Substitutions in a minibinder against a DUF2795 protein

The target is a DUF2795 domain-containing protein from Geodermatophilaceae.

Target sequence, possibly one domain of the protein: MTDPHQSATSPGMGQGDVEHRAAIAEALGKEVWPADRETLVAKAQESNAPGRVLADLRRLPEGQRFENVQEVARALGIGTEQHRF

Starting minibinder, 69 residues: SRREEVERIIRKQIRVLIRYAPKARNEGVAILKSPKGIDFKRAIRIGKKYRSEAPFLLNDLIEFVEQNQ

Structure prediction before any mutation:
Amino acid sequence: MTDPHQSATSPGMGQGDVEHRAAIAEALGKEVWPADRETLVAKAQESNAPGRVLADLRRLPEGQRFENVQEVARALGIGTEQHRF
Amino acid sequence: SRREEVERIIRKQIRVLIRYAPKARNEGVAILKSPKGIDFKRAIRIGKKYRSEAPFLLNDLIEFVEQNQ
């Protein structure tokens, strides 16, 4: 249960969250998918991603395959407005 | 300044967008080269026009620009 209405701003549209998602998308590109955590970290290293992006990707759960950047951002808690329910 | 920080993020979004949606390249570059800074209406228009090419990235662009107009 996450309540996106506890403040006046939309969840996930703060400068930090938007910049994080853009940096992750830049580091991974669209050709890597689907991929697990280790593949995503390797791709980001190959792309010379910033240390913050690498640290974020290393926080992803093991044993899961991610289909796109949105799934990665969701798993990291990087503010997506998407509610599953 | 806040405006400068917002424009920096939009420029990054547009540069990433061009990699994901090459059809938007000429329009994206034109926004980046504007001597008056980022034209927020043009940024929204490009996001809507090319949304199907990279939906997540282009929805982010549109929403961020709209919140900071």

Every structure and outcome here comes from computation, and none has been measured.

Trial 1 makes three substitutions in the binder: R2Q, Y20R and F64L. In helix 1, R2 grazes target Q15, while Y20 lies against target A25, G29 and K30 and hydrogen-bonds to the backbone of the first two. In helix 4, F64 covers target Q15 and V18. The design ranks far worse and cannot be placed reliably on the target. Losing either aromatic ring could be responsible.

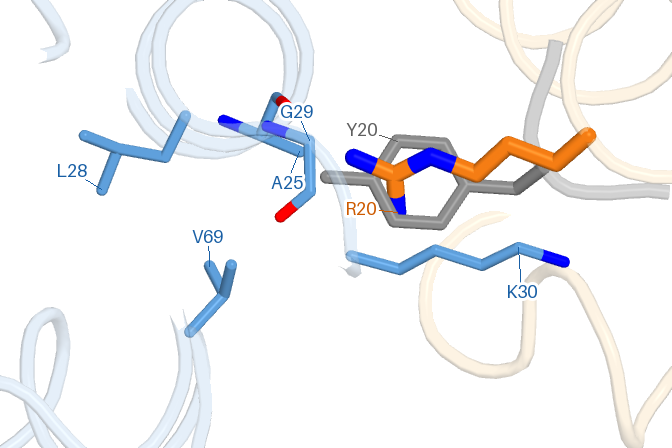
Y20R laid onto the earlier pose near target A25, G29 and K30, with the old side chain gray, the new one orange and target residues blue. Only one of the repeated predictions is pictured each time, with dashes for its possible hydrogen bonds; some don't hold up in repeat predictions, and the text doesn't count them.

Trial 2 returns to the start with I9E and Y20F. I9, in helix 1, rests on target Q15, and Y20 bonds to the target's backbone. The modelled interface deteriorates sharply, leaving no dependable pose. Phenylalanine lacks the hydrogen-bonding hydroxyl, and glutamate puts a charge where a nonpolar side chain sat; we cannot separate these possible costs.

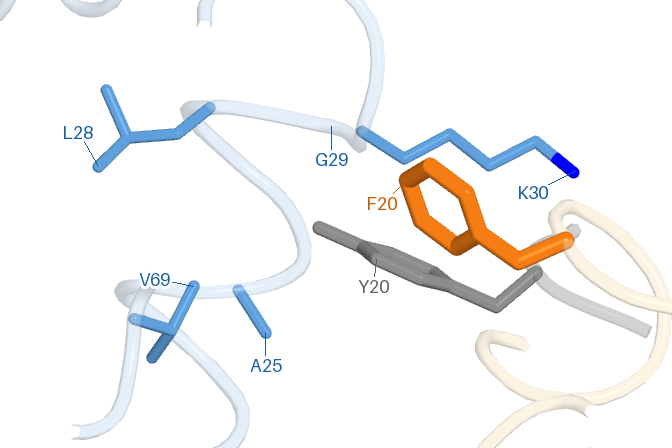
Y20F laid onto the earlier pose, beside target A25, G29 and K30.

Trial 3 combines K12I, E63V and F64W. K12, in helix 1, crosses target A22 and A23 and forms a salt bridge with target E26. In helix 4, E63 touches target M13, and F64 meets target Q15 and V18. This ranks far worse, with its placement uncertain. Tryptophan may be too bulky here, though the other changes could contribute.

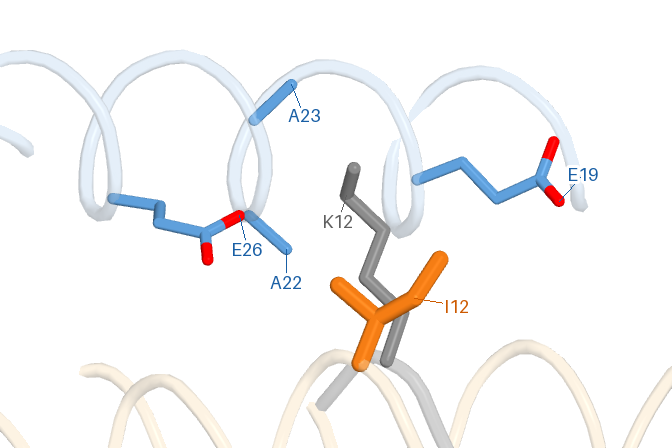
K12I near target A22, A23 and E26.

Trial 4 makes R2E alone, replacing an arginine that only brushes target Q15. The modelled interface improves greatly, and this becomes the running best. E2 is just as peripheral, but binder Q67 gains contact with target T9 and hydrogen bonds to the backbone of target S10 and M13. Glutamate may suit the positive, amino-terminal end of the helix dipole, although its own contacts do not explain the gain.

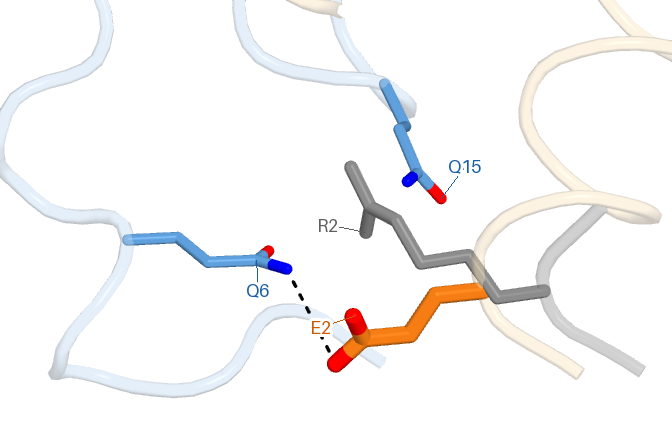
R2E with target Q6 and Q15.

In trial 5, E5F replaces another helix 1 residue at the fringe of target Q15. The design ranks far worse than the running best, and no reliable pose emerges. So faint a contact explains little, but a large nonpolar ring may fit this polar edge poorly.

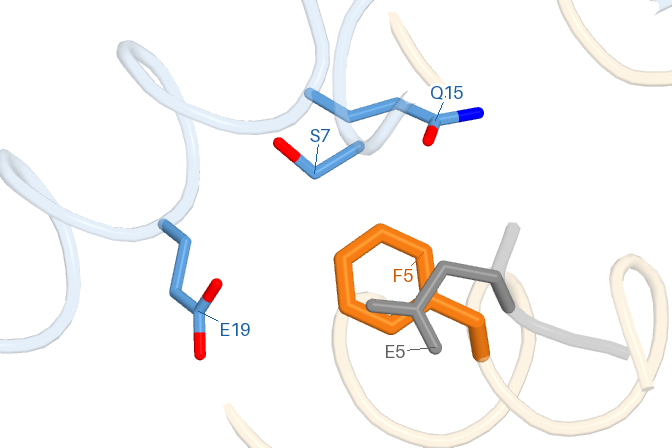
E5F near target S7, Q15 and E19.

Trial 6 brings V6I, R19I and K33R. In helix 1, V6 skims target Q15 and R19 skims target E26; K33, in helix 2, has no lasting contact. The design ranks better, and all three are carried forward. I6 remains marginal, I19 lightly touches target E26, G29 and K30, and R33 stays off the interface. Elsewhere, binder V16 gains contact with target A22, and binder P22 with target K30. The binder may settle more snugly, but no single substitution can take the credit.

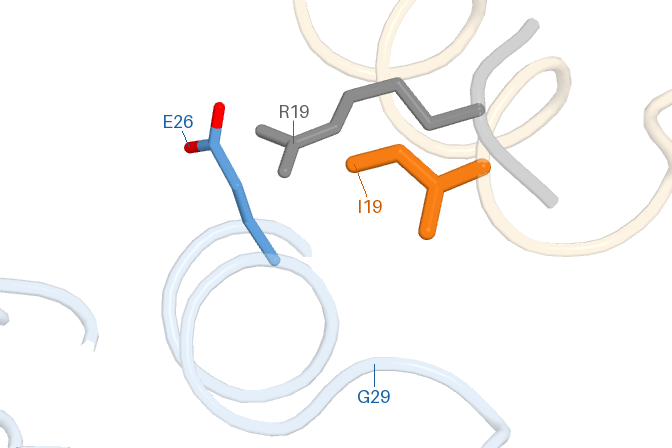
R19I beside target E26 and G29.

Trial 7 tries Y20W, V29I and E63K. Y20 bonds to the backbone of target A25 and G29, V29 in helix 2 is off the interface, and E63 now touches target M13 and forms a salt bridge with target R84. The modelled interface deteriorates. W20 reaches target V69 and gains a backbone hydrogen bond with target K30, but drops the bond to target G29. K63 loses target R84, and binder P22 slips from target K30. The larger ring may disturb the fit at this loop, or the charge reversal may hurt.

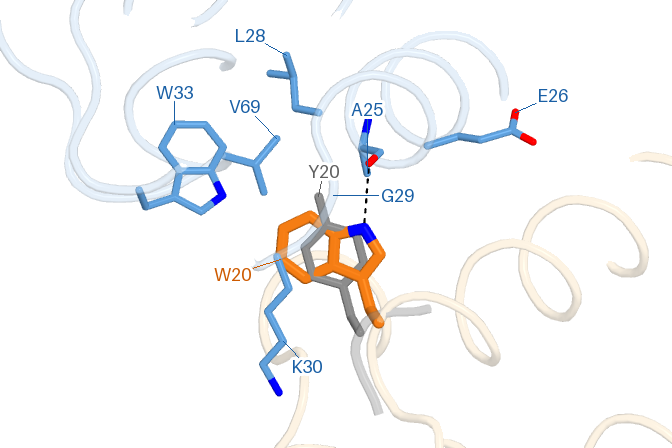
Y20W among target A25, G29, K30 and V69.

Trial 8 makes only E63S, removing the glutamate that meets target M13 and R84. The ranking is essentially unchanged, so the running best stays. Serine keeps the methionine contact and gives up the salt bridge, which suggests that this bridge contributes little.

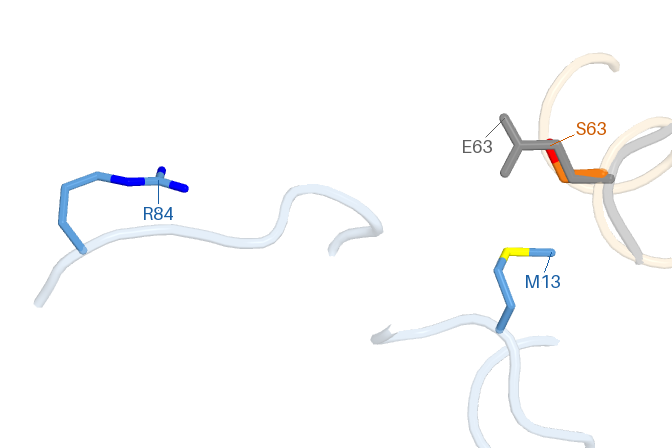
E63S with target M13 and R84.

Trial 9 is I19L, where isoleucine grazes target E26, G29 and K30. The design ranks about level and is not kept. Leucine sits more firmly on target E26 and G29, while binder Q13 loses target V18, so gain and loss may cancel.

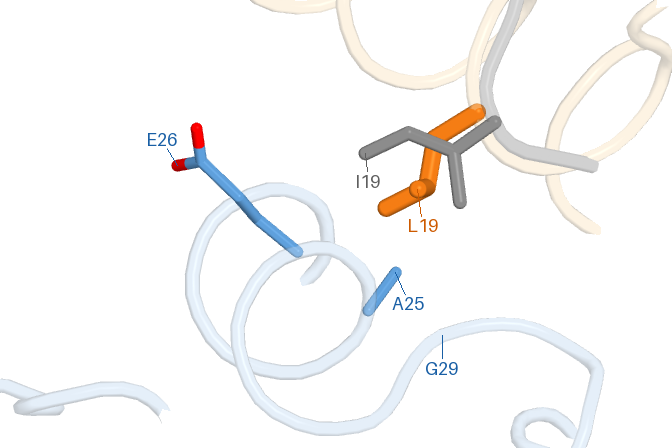
I19L near target A25, E26 and G29.

Trial 10 pairs R8L with K12T in helix 1. R8 forms a salt bridge with target E19; K12 forms one with target E26 and lies along target E19, A22 and A23. The modelled interface improves, giving a new running best. L8 has no persistent contact, and T12 rests on target A22 and E26. Binder R15 takes over the bridge to target E26, and binder E5 hydrogen-bonds to target Q15. Binder V16 trades target A22 for A25, while binder Q13 loses target V18 and Y20 loses its bond to target A25. A shorter residue at position 12 may let the helix reseat, but neither substitution is tested alone.

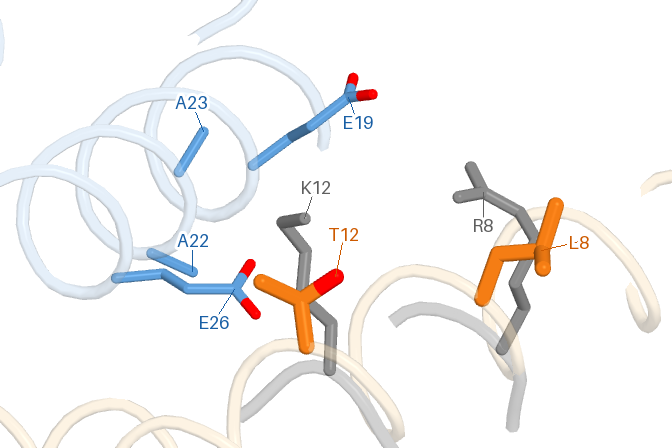
K12T and R8L facing target E19, A22, A23 and E26.

Trial 11 introduces P22Q and D60W. P22, in helix 2, now only brushes target K30, and D60, in helix 4, forms a salt bridge with target R21. The result ranks far worse and has no trustworthy pose. Replacing the arginine's charged partner with a bulky ring is a plausible cause, though removing proline could also alter the binder's backbone.

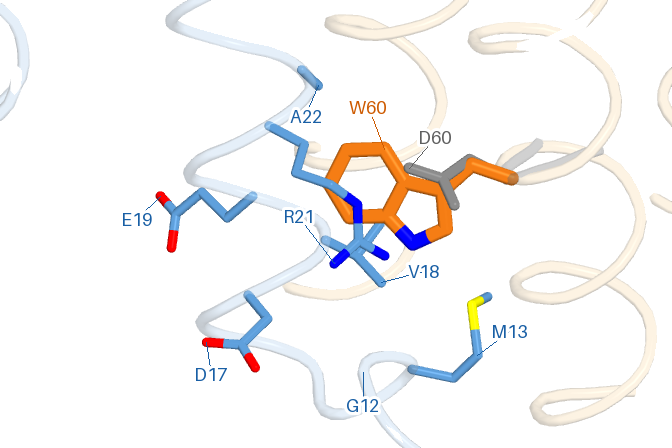
D60W laid onto the earlier pose, near target M13, V18 and R21.

In trial 12 we have R15M and E63I. R15, in helix 1, lies against target E26 and pairs with its charge, while E63 touches target M13. The modelled interface deteriorates severely, and the binder's position becomes uncertain. Since position 63 has tolerated serine, suspicion falls on the lost salt bridge, but isoleucine may carry its own cost.

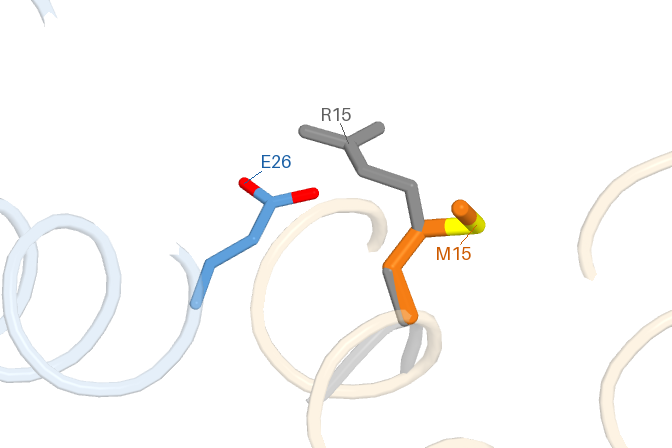
R15M laid onto the earlier pose, beside target E26.

Trial 13 makes E5D and F56L. E5 hydrogen-bonds to target Q15, and F56, in helix 4, spans target R21, V69 and Q70. This ranks worse. D5 scarcely reaches its partner, L56 retains only target Q70, and binder Q67 loses its bond to the backbone of target M13. Both replacements keep their general character but appear too short.

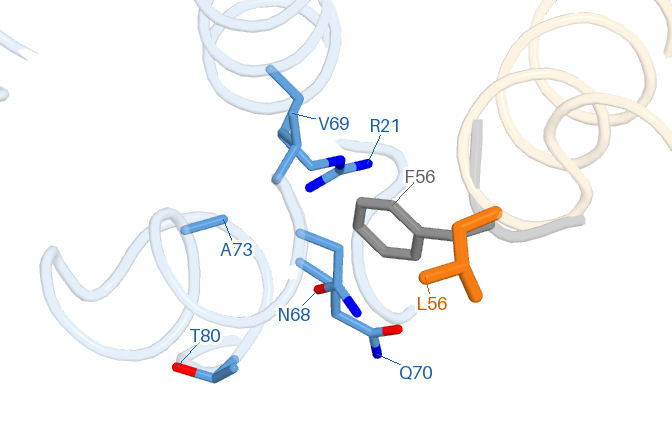
F56L among target R21, V69 and Q70.

Trial 14 combines I6V, V16I and F64L. I6 skims target Q15, V16 in helix 1 sits against target A25 and E26, and F64 covers target Q15 and V18. The design ranks far worse, without a credible placement. Earlier designs accommodate valine at position 6, so crowding at 16 or the missing ring at 64 seems the likelier cause.

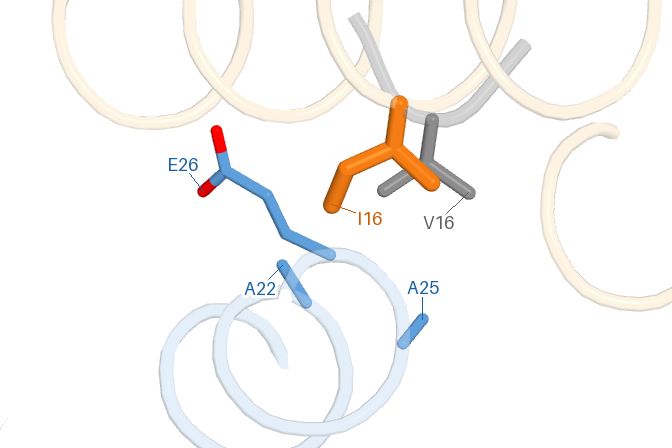
V16I opposite target A22, A25 and E26.

Trial 15, E63D, shortens the side chain that touches target M13. The modelled interface holds roughly steady, and the running best is retained. D63 makes no lasting contact, and binder E5 and Q67 lose their hydrogen bonds to target Q15 and M13, while Y20 regains contact with target A25. The lost interactions appear modest or replaceable.

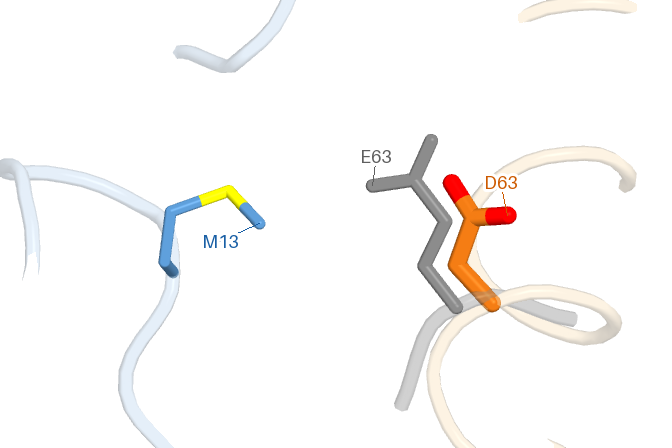
E63D next to target M13.

Trial 16 brings I19V, Y20M and F64W. I19 now leans on target E26, Y20 lies over target G29 and K30 with a bond to the glycine's backbone, and F64 meets target Q15 and V18. The modelled interface deteriorates greatly, and no pose can be trusted. Methionine cannot reproduce tyrosine's hydroxyl bond, and tryptophan may again be oversized, but their effects are entangled.

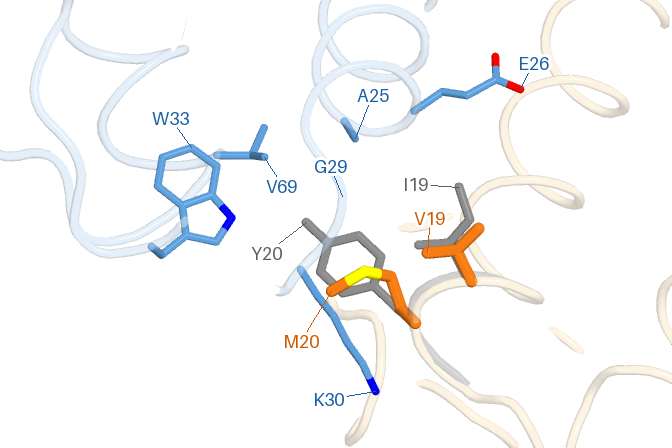
Y20M and I19V laid onto the earlier pose, near target E26, G29 and K30.

Trial 17 pairs I6L, at the edge of target Q15, with F64H, at the ring covering target Q15 and V18. It ranks far worse, with the placement unresolved. The smaller, more polar histidine probably suits the target's valine less well, although I6L cannot be excluded.

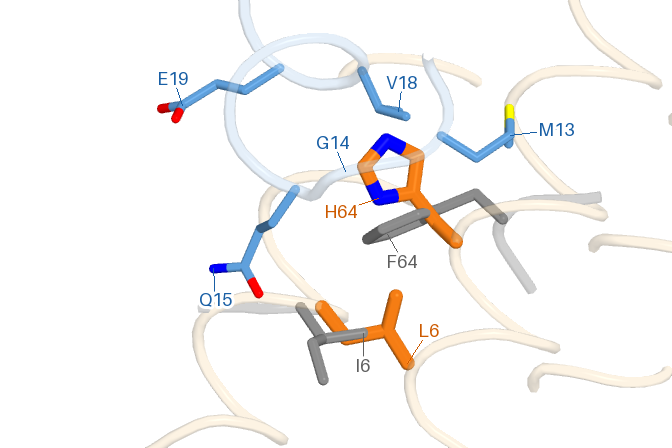
F64H and I6L laid onto the earlier pose, near target Q15 and V18.

Trial 18 makes T12L, I19K and Q67A. T12 touches target A22 and E26, I19 also touches that glutamate, and Q67, in helix 4, bonds to the backbone of target M13. The design ranks about the same and is not adopted. L12 adds target A23, K19 adds target G29, and A67 loses contact. Binder V16 regains target A22 and Y20 regains its contact and bond with target A25, while binder E5 loses its bond to target Q15. Closer contact along helix 1 may offset the losses.

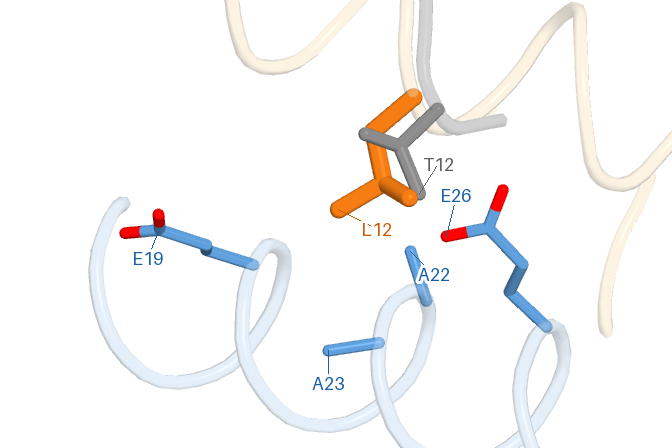
T12L beside target A22, A23 and E26.

The overall best is the design from trial 10, carrying R2E, V6I, R8L, K12T, R19I and K33R. It ranks far better than the start, and its interface is predicted with confidence.

Its sequence is: SEREEIELIIRTQIRVLIIYAPKARNEGVAILRSPKGIDFKRAIRIGKKYRSEAPFLLNDLIEFVEQNQ

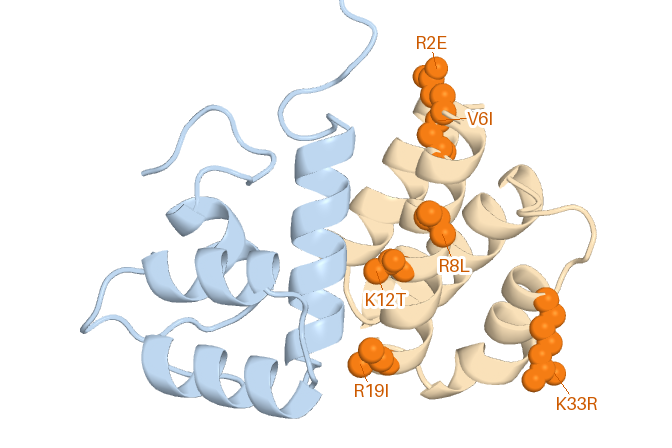
The whole final complex, with the target pale blue, the binder pale orange and side chains that differ from the start as orange spheres.

So what does this target want from a binder? The predictions favor two helices presenting closely fitted nonpolar side chains, flanked by charged partners. On helix 1, that means I9 against target Q15 and E19, a compact V16 over target A25 and E26, and Y20 bonding to the backbone of target G29. Every running best offers target E26 a positive partner, from position 12 or 15. On helix 4, the favored design has F56 across target R21, V69 and Q70, L57 on target A25, D60 paired with target R21, and F64 over target Q15 and V18. Much of this evidence comes from combined substitutions, and L57 is never varied.

The predictions also favor glutamate at binder position 2, the only gain traced to a single substitution, and glutamate over phenylalanine at 5. Positions 12, 19 and 63 allow some variety, and the salt bridges to target E19 and R84 appear dispensable. They argue against shrinking F56, putting bulk in place of D60, or leaving target E26 unpaired. They also favor keeping Y20 and F64, since every design that replaces either, always alongside other substitutions, ranks worse.